The target was a DUF305 domain-containing protein from Micrococcales, possibly a single domain of it: MQTARFEVDFLQDMIDHHTMAVMMAETCVAKATHTELRDMCESIIESQSAQVDLMQGWLDEWYGISYEPQMSRGDMRAMHRLESLYGAEYEIAFMRSMVRHHWAALREARVCLDRAEHPDLLALCENIRTEQAREIAQLQTWLEQWYDRPGGRPAHTA

The starting design was a minibinder of 78 residues: MSLEEFRSLSDDEQEDVIFDYFEAIWDAIIDNSDLSEDEKEKKLDKGLFELAEKMKEYGLSDEEVYEIARDLYRFFFR

This is the structural model for those sequences.
């Protein structure tokens, strides 16, 4: 029972989380100026959309739950900000937002690896952990290389 | 921002200010390469707790503080 409740809560939260990442990455494909960043965003859309489909399928198969993604007020706020920005300001805001978003997924994936029991879910959580950690490192590298922002830290201008 | 300026804001504007404030704390902690992942997690949890206490000092009710802290937790930690 505790495991079932954990897996249901995790799947619903991660479906929402991945859907937000896909929506952010769609703005990136349209607006990013660096080809490398656009390519990463296309990869995120493809892989995380597929993972949403898997997780929705598991909720239905394992628990009889039909779940559609939910968007929080914070998600809508973040999307409005990204939609209003262009050029360097857009890329900096996007990369910082995606680093934050991925970090939360890494935290949840670690909890999943400790508490989930379905082998397919454990395999997904390991993939999330390794793939999104690599993407965080890449985004932080680009923030430094392109915009001179060490570790992705915002520059404070008075 | 002054307490008086904060209290004059609408509920949505107050939440935006609080989100922006926590976002800056989040970025500073996550960007700090001297911290381990465990240290980052602990500092972020503590930062959320301290922000909740600051919201009370700014006059938000216990219910308002709970709702905003829950929304921050869902957005930043999940």
């Amino acid at each position: 029972m505790q495991t079932a409740r954990f897996e249901v809560d995790f799947l619903q939260d991660m479906i929402d989380h991945h859907t937000m990442a896909v929506m952010m990455a769609e703005t990136c494909v349209a607006k990013a100026t660096h080809t490398e960043l656009r390519d990463m965003c296309e990869s995120i859309i493809e892989s995380q959309s597929a993972q949403v489909d898997l997780m929705q399928g598991w909720l239905d198969e394992w628990y009889g739950i039909s779940y559609e993604p939910q968007m929080s007020r914070g998600d809508m706020r973040a999307m409005h900000r990204l939609e209003s920005l262009y050029g360097a300001e857009y890329e900096i805001a996007f990369m910082r937002s995606m680093v934050r978003h991925h970090w939360a997924a890494l935290r949840e994936a670690r909890v999943c690896l400790d508490r989930a029991e379905h082998p397919d879910l454990l395999a997904l959580c390991e993939n999330i952990r390794t793939e999104q950690a690599r993407e965080i490192a890449q985004l932080q590298t680009w923030l430094e290389q392109w915009y001179d922002r060490p570790g992705g830290r915002p520059a404070h201008t008075a | 921002m002054s307490l008086e300026e904060f209290r004059s804001l609408s509920d949505d504007e107050q939440e935006d200010v609080i989100f922006d404030y926590f976002e800056a704390i989040w970025d500073a902690i996550i960007d700090n390469s001297d911290l381990s992942e465990d240290e980052k997690e602990k500092k972020l949890d503590k930062g959320l707790f301290e922000l909740a206490e600051k919201m009370k000092e700014y006059g938000l009710s216990d219910e308002e503080v709970y709702e905003i802290a829950r929304d921050l937790y869902r957005f930043f930690f999940r």

The site was largely helical and rich in arginine. Acidic side chains on the binder's second helix paired with target Arg73, Arg77, Arg81, Arg96 and Arg100. The second and third helices gathered around target Trp103, while the fourth laid aromatic rings against target Gly74, Ala78, Arg100 and Arg107. All structures and outcomes described here were computed predictions, and none was measured in an experiment.

The first candidate carried W26M, replacing a second-helix tryptophan that rested against target Arg100 and Trp103. The change was predicted to be helpful, and this candidate became the incumbent, the best design so far and the basis for further changes. Methionine kept both partners, but the binder shifted. Its Ile30 reached target Arg100 and its Lys40 reached target Trp103, while losses included the salt bridge from its Asp12 to target Arg73. A flexible hydrophobic chain may have let the helices settle more comfortably.

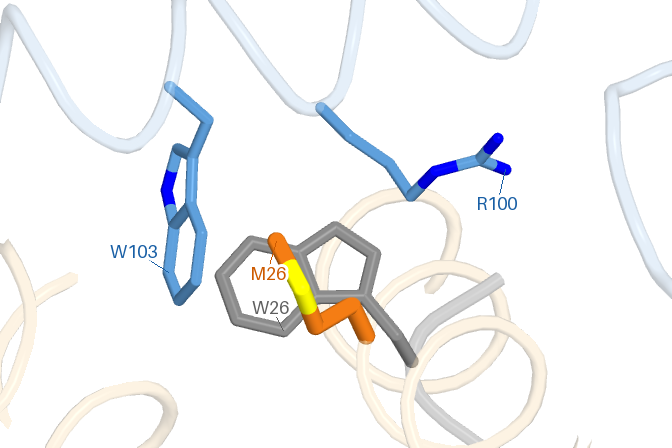
W26M beside target Arg100 and Trp103, with the old side chain gray, the new one orange and target residues blue. These views use one predicted model apiece and draw its polar contacts as dashes; the text counts only contacts that most of the models share.

E67R reversed the charge of a fourth-helix glutamate that had no lasting contact with the target. It was predicted to be very harmful, and the binder could no longer be placed with confidence. No lost contact explained this, although extra positive charge may have been unwelcome near so many arginines.

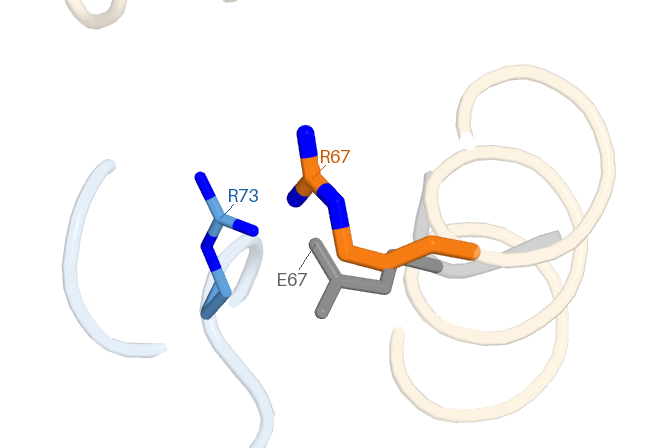
E67R shown with target Arg73.

E15D shortened a second-helix acid that formed salt bridges with target Arg73 and Arg77. The prediction was that it was harmless, with no gain to displace the incumbent. Aspartate held only Arg73, which suggested that the link from this position to Arg77 was dispensable.

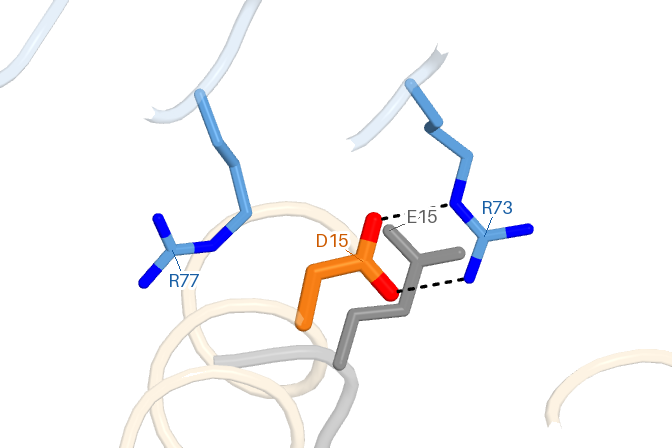
E15D beside target Arg73 and Arg77.

With M26Y, an aromatic ring replaced the binder methionine lying against target Arg100 and Trp103. This was predicted to do severe harm, and no reliable arrangement of the complex emerged. Size alone was an unlikely cause, since the larger tryptophan had fitted here. The shape of tyrosine or its polar hydroxyl may have suited the space poorly.

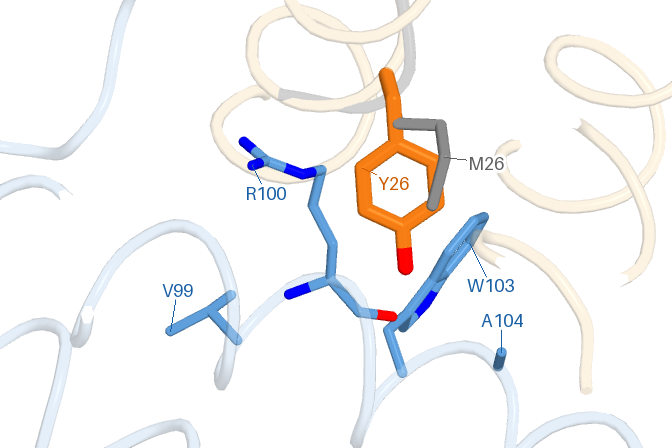
M26Y among target Val99, Arg100, Trp103 and Ala104.

K54N put asparagine in place of a third-helix lysine that made no regular contact with the target. The change came out as strongly harmful in the prediction, leaving the binder's position uncertain. The interface offered no explanation, but asparagine is a poor helix former and may have unsettled the binder's own fold.

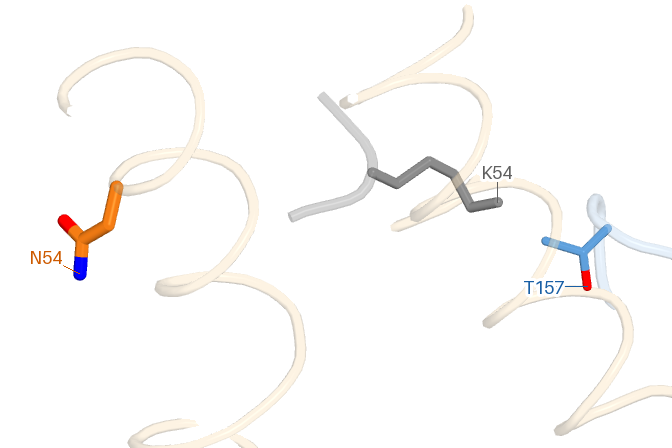
K54N shown with target Thr157.

The next candidate combined A24L and D31E in the second helix. Binder Ala24 had no consistent target partner, whereas Asp31 hydrogen-bonded to target Gln140 and lay against target Gly151. Together the changes were predicted to be very harmful, and the complex lost its well-defined geometry. Either larger side chain could have crowded its surroundings, but their effects could not be separated.

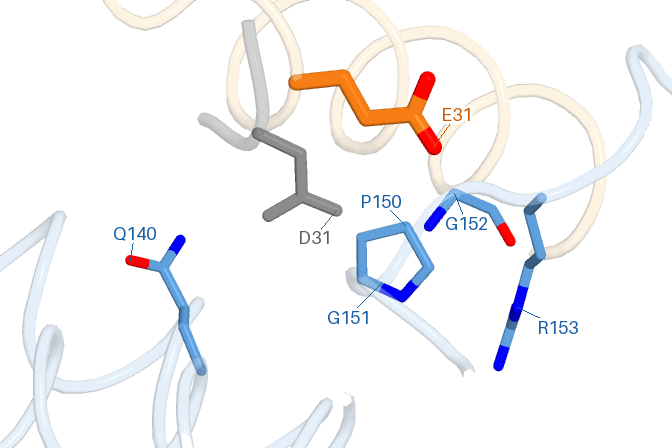
D31E near target Gln140, Pro150 and Gly151.

D12Y exchanged a second-helix aspartate, which by then only grazed target Arg77, for tyrosine. The predicted harm was large, with no dependable placement of the binder. So faint a contact hardly accounted for it. The acid may have contributed through longer-range attraction to the basic site, or the ring may have been hard to accommodate.

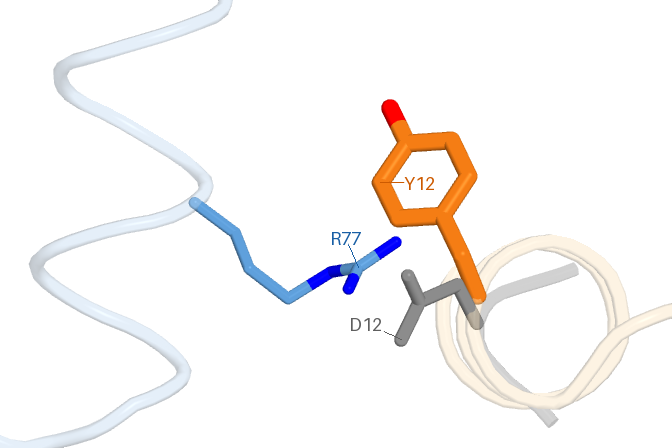
D12Y beside target Arg77.

E23F and E67S arrived together. Binder Glu23, in the second helix, formed salt bridges with target Arg81 and Arg100 and lay along the latter, while binder Glu67 had no steady partner. The pair was predicted to be severely harmful, and no convincing binding mode remained. Loss of the carboxylate between the arginines was a plausible cause, though the change at position 67 could also have contributed.

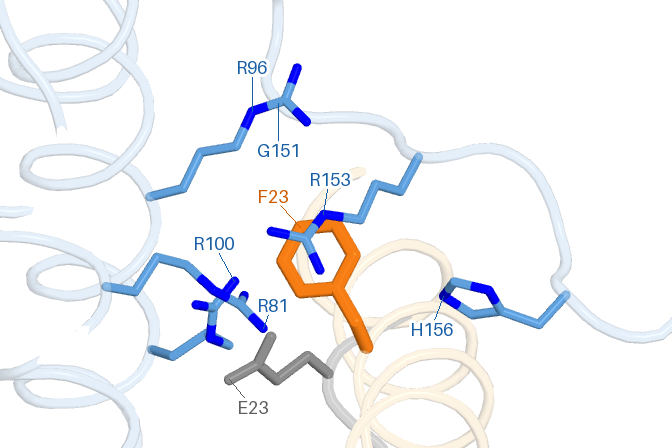
E23F near target Arg81, Arg96 and Arg100.

In the fourth helix, F75H replaced a phenylalanine that only brushed target His17 in the incumbent. It was predicted to be helpful and was carried forward. Histidine sat against target Gly74 and hydrogen-bonded to target Asp75. Binder Phe77 also regained a backbone hydrogen bond to target Arg107, while binder Lys40 left target Trp103. A ring able to donate a hydrogen bond may have suited the nearby acid, at least in this version of the binder.

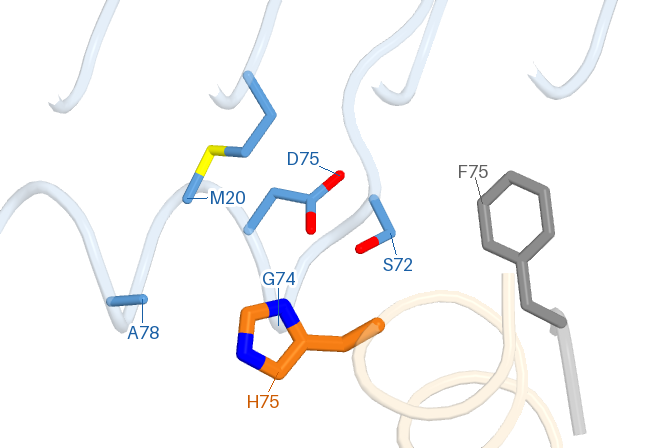
F75H beside target Gly74, Asp75 and Ala78.

D20E lengthened a second-helix acid that paired with target Arg77 and Arg81. In the prediction it was harmless, and the incumbent stood. Glutamate made only glancing contact with Arg81, so exact salt bridges here seemed to matter little, perhaps because the negative charge remained nearby.

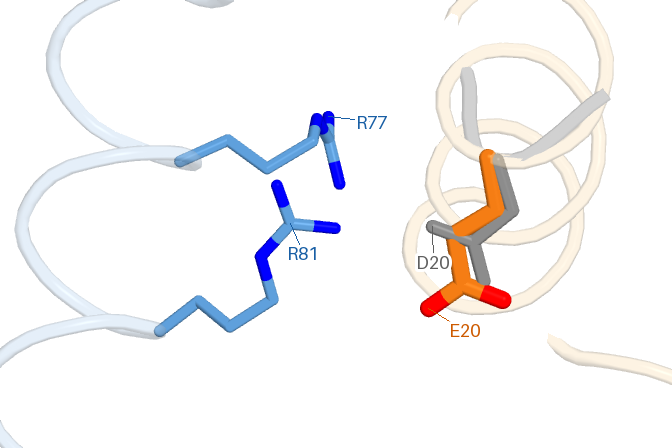
D20E beside target Arg77 and Arg81.

Another candidate joined E37F in the third helix with D71E in the fourth. Binder Glu37 had hydrogen-bonded to target Trp103, and binder Asp71 had scarcely reached target Arg73. Predicted to be helpful, the two changes both entered the incumbent. The new phenylalanine nestled among target Trp103, Leu106, Arg107 and Arg110, while the new glutamate lay against Arg73 and hydrogen-bonded to its backbone. Binder Lys40 and Glu41 also gained contacts with Trp103. The ring probably suited a patch of indole, leucine and arginine stems, and the longer acid offered more reach, but neither change was tested alone.

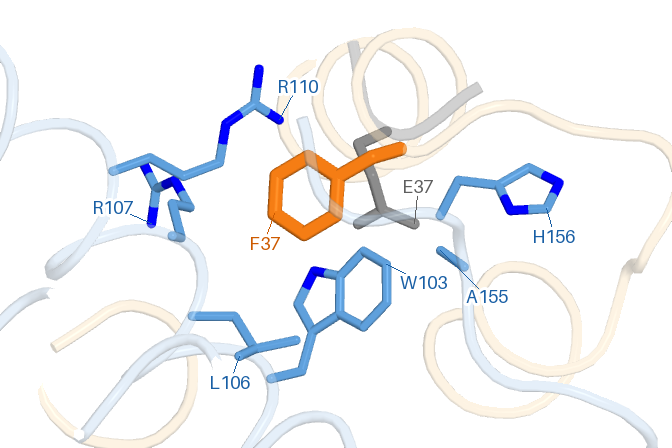
E37F among target Trp103, Leu106, Arg107 and Arg110.

E23Y and D27G replaced acids one turn apart on the second helix. Binder Glu23 bridged target Arg81 and Arg100, and binder Asp27 bridged target Arg96 and Arg100. The combination was predicted to be very harmful, and the binder had no trustworthy position. Depriving Arg100 of these acids was a likely reason, although glycine could also have loosened the helix.

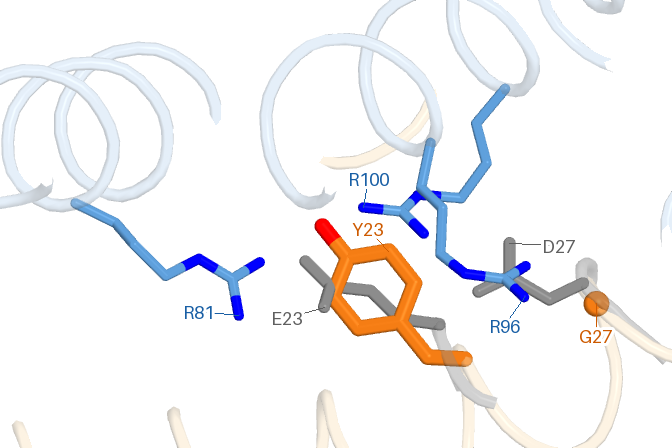
E23Y and D27G near target Arg81, Arg96 and Arg100.

E41A trimmed a third-helix glutamate that hydrogen-bonded to target Trp103 and lay against target Arg107 in a salt bridge. The change was predicted to be harmless, though it earned no place in the incumbent. Alanine only skimmed those residues, and binder Met26 and Arg78 lost their packing against target Trp103 and Asp13, respectively. The glutamate's polar bonds apparently added little, as often happens where water can take their place.

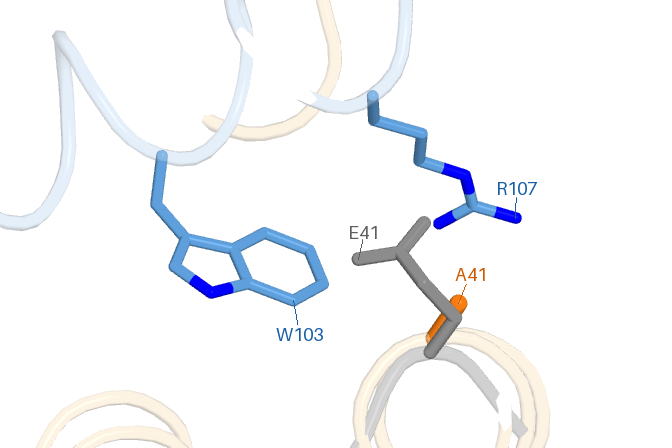
E41A beside target Trp103 and Arg107.

K40R substituted arginine for the third-helix lysine that leaned on target Trp103. Its predicted effect was neutral, and lysine was retained. Arginine leaned on the same ring, suggesting that either long, positively charged side chain could serve.

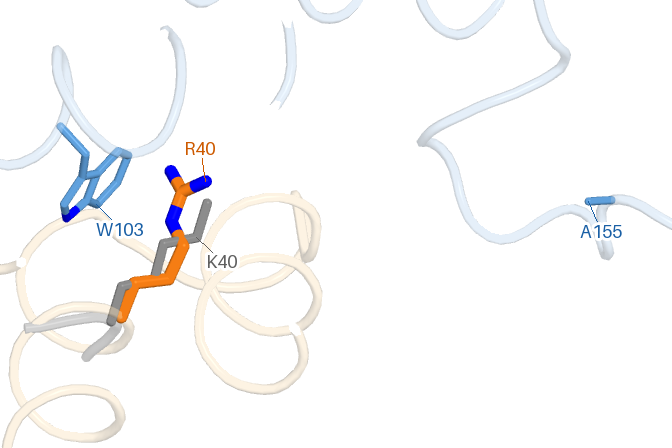
K40R near target Trp103 and Ala155.

E41S placed a small hydroxyl-bearing residue where the binder's glutamate engaged target Trp103 and Arg107. The prediction marked it as harmless, leaving the incumbent unchanged. Serine touched Trp103 and hydrogen-bonded to Arg107, while binder Met26 lost contact with Trp103. Since alanine had fared similarly, the new hydrogen bond was probably not needed.

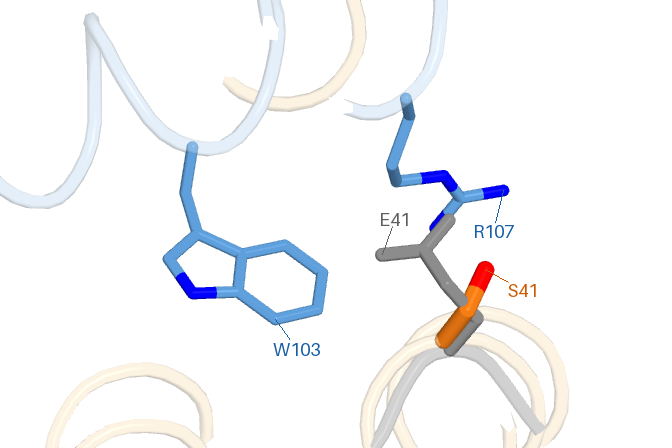
E41S beside target Trp103 and Arg107.

E41G removed that same side chain altogether, along with its bonds to target Trp103 and Arg107. This too was predicted to be harmless, and was not adopted. Glycine made only marginal contact with either residue, and binder Met26 again parted from Trp103. Taken together, the small replacements implied that position 41 contributed little despite its well-connected appearance.

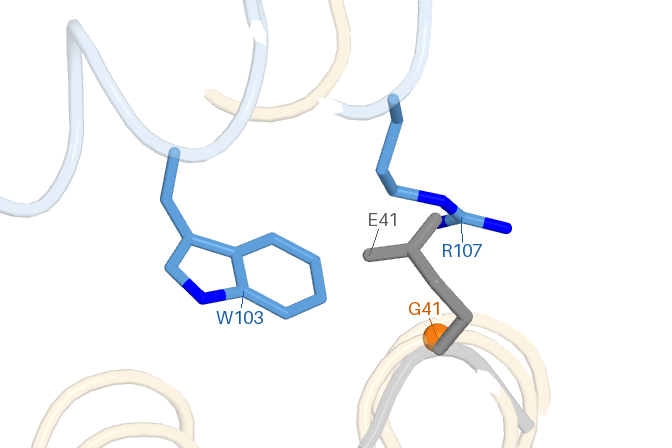
E41G beside target Trp103 and Arg107.

E23K reversed the charge of the binder glutamate held between target Arg81 and Arg100. Great harm was predicted, and the binder found no clear seat on the target. Lysine presumably met repulsion where glutamate had been attracted. This change isolated position 23, and it agreed with the earlier paired changes in pointing to a need for the acid.

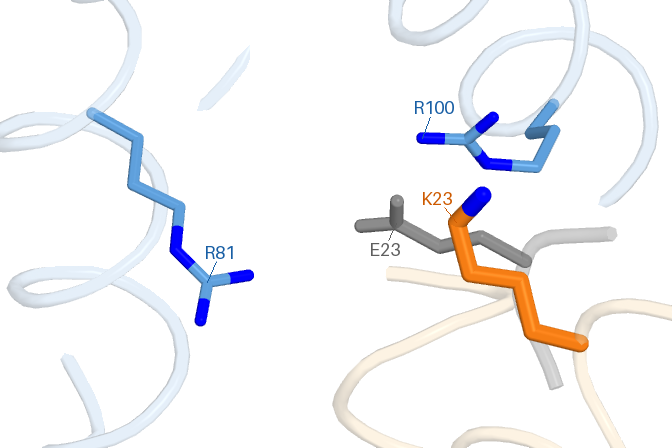
E23K beside target Arg81 and Arg100.

H75F restored the original phenylalanine in place of the binder histidine, which touched target Gly74 and hydrogen-bonded to the side chain and backbone of target Asp75. The reversal was predicted to be harmless, and histidine stayed in the incumbent. Phenylalanine now rested on target Gly74, Asp75 and Ala78, although binder Glu71 lost its hydrogen bond to target Arg73. The earlier advantage of histidine therefore seemed to depend on context, and a well-seated nonpolar ring could apparently do as much.

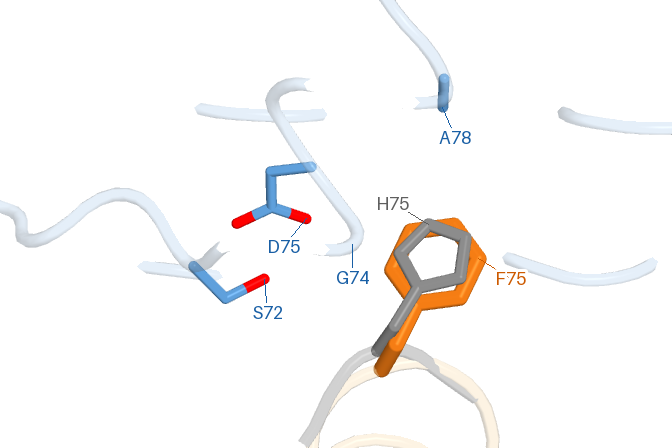
H75F beside target Gly74, Asp75 and Ala78.

D27E added a methylene group to the binder aspartate that paired with target Arg96 and Arg100. It was predicted to be strongly harmful. Glutamate kept the salt bridge to Arg96 but let go of Arg100, as did binder Phe76, and binder Glu41 lost its hydrogen bond to target Trp103. Because the charge was unchanged, the likely lesson was geometric: the shorter chain held its carboxylate where both arginines could share it.

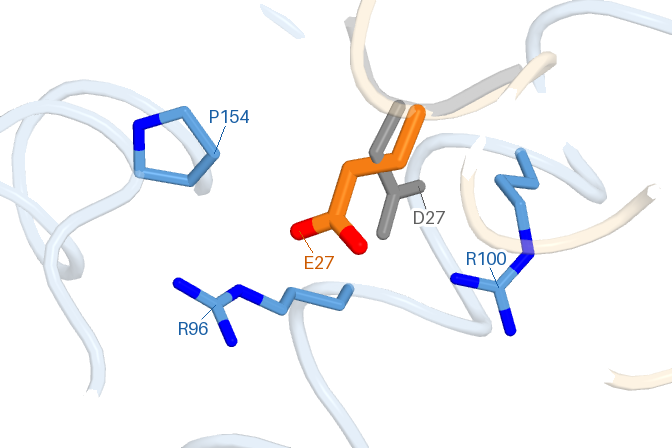
D27E near target Arg96, Arg100 and Pro154.

The best design overall carried W26M, E37F, D71E and F75H. It was predicted to be far better than the starting design, and its interface was modelled with confidence. Its sequence was: MSLEEFRSLSDDEQEDVIFDYFEAIMDAIIDNSDLSFDEKEKKLDKGLFELAEKMKEYGLSDEEVYEIARELYRHFFR

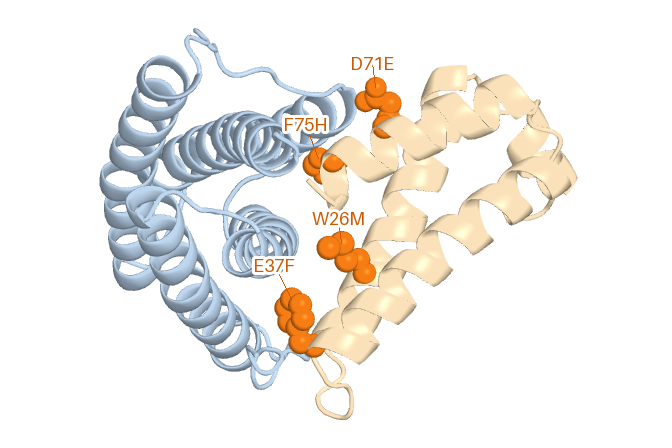
The whole final complex, with the target pale blue, the binder pale orange and side chains that differ from the start as orange spheres.

Against this target, the predictions favored an acidic second helix facing the arginines. The clearest preferences were for binder Glu23, between target Arg81 and Arg100, and binder Asp27, between target Arg96 and Arg100, where length mattered even with the charge preserved. Binder positions 15 and 20 accepted either acid. Around target Trp103, the favored design offered a hydrophobic cluster of Met26, Ile30, Phe37 and Leu44, with methionine preferred to either aromatic residue seen at position 26. Binder Phe37 shared its credit with Glu71, which reached target Arg73. Binder position 75 ultimately took histidine or phenylalanine against target Gly74 and Asp75, position 40 took lysine or arginine, and position 41 tolerated small residues.

The predictions disfavored replacing the acid at binder position 23, lengthening it at 27, and placing tyrosine at 26. They also went strongly against A24L with D31E, and against D12Y, K54N and E67R, so having little or no contact with the target did not make a position safe to change.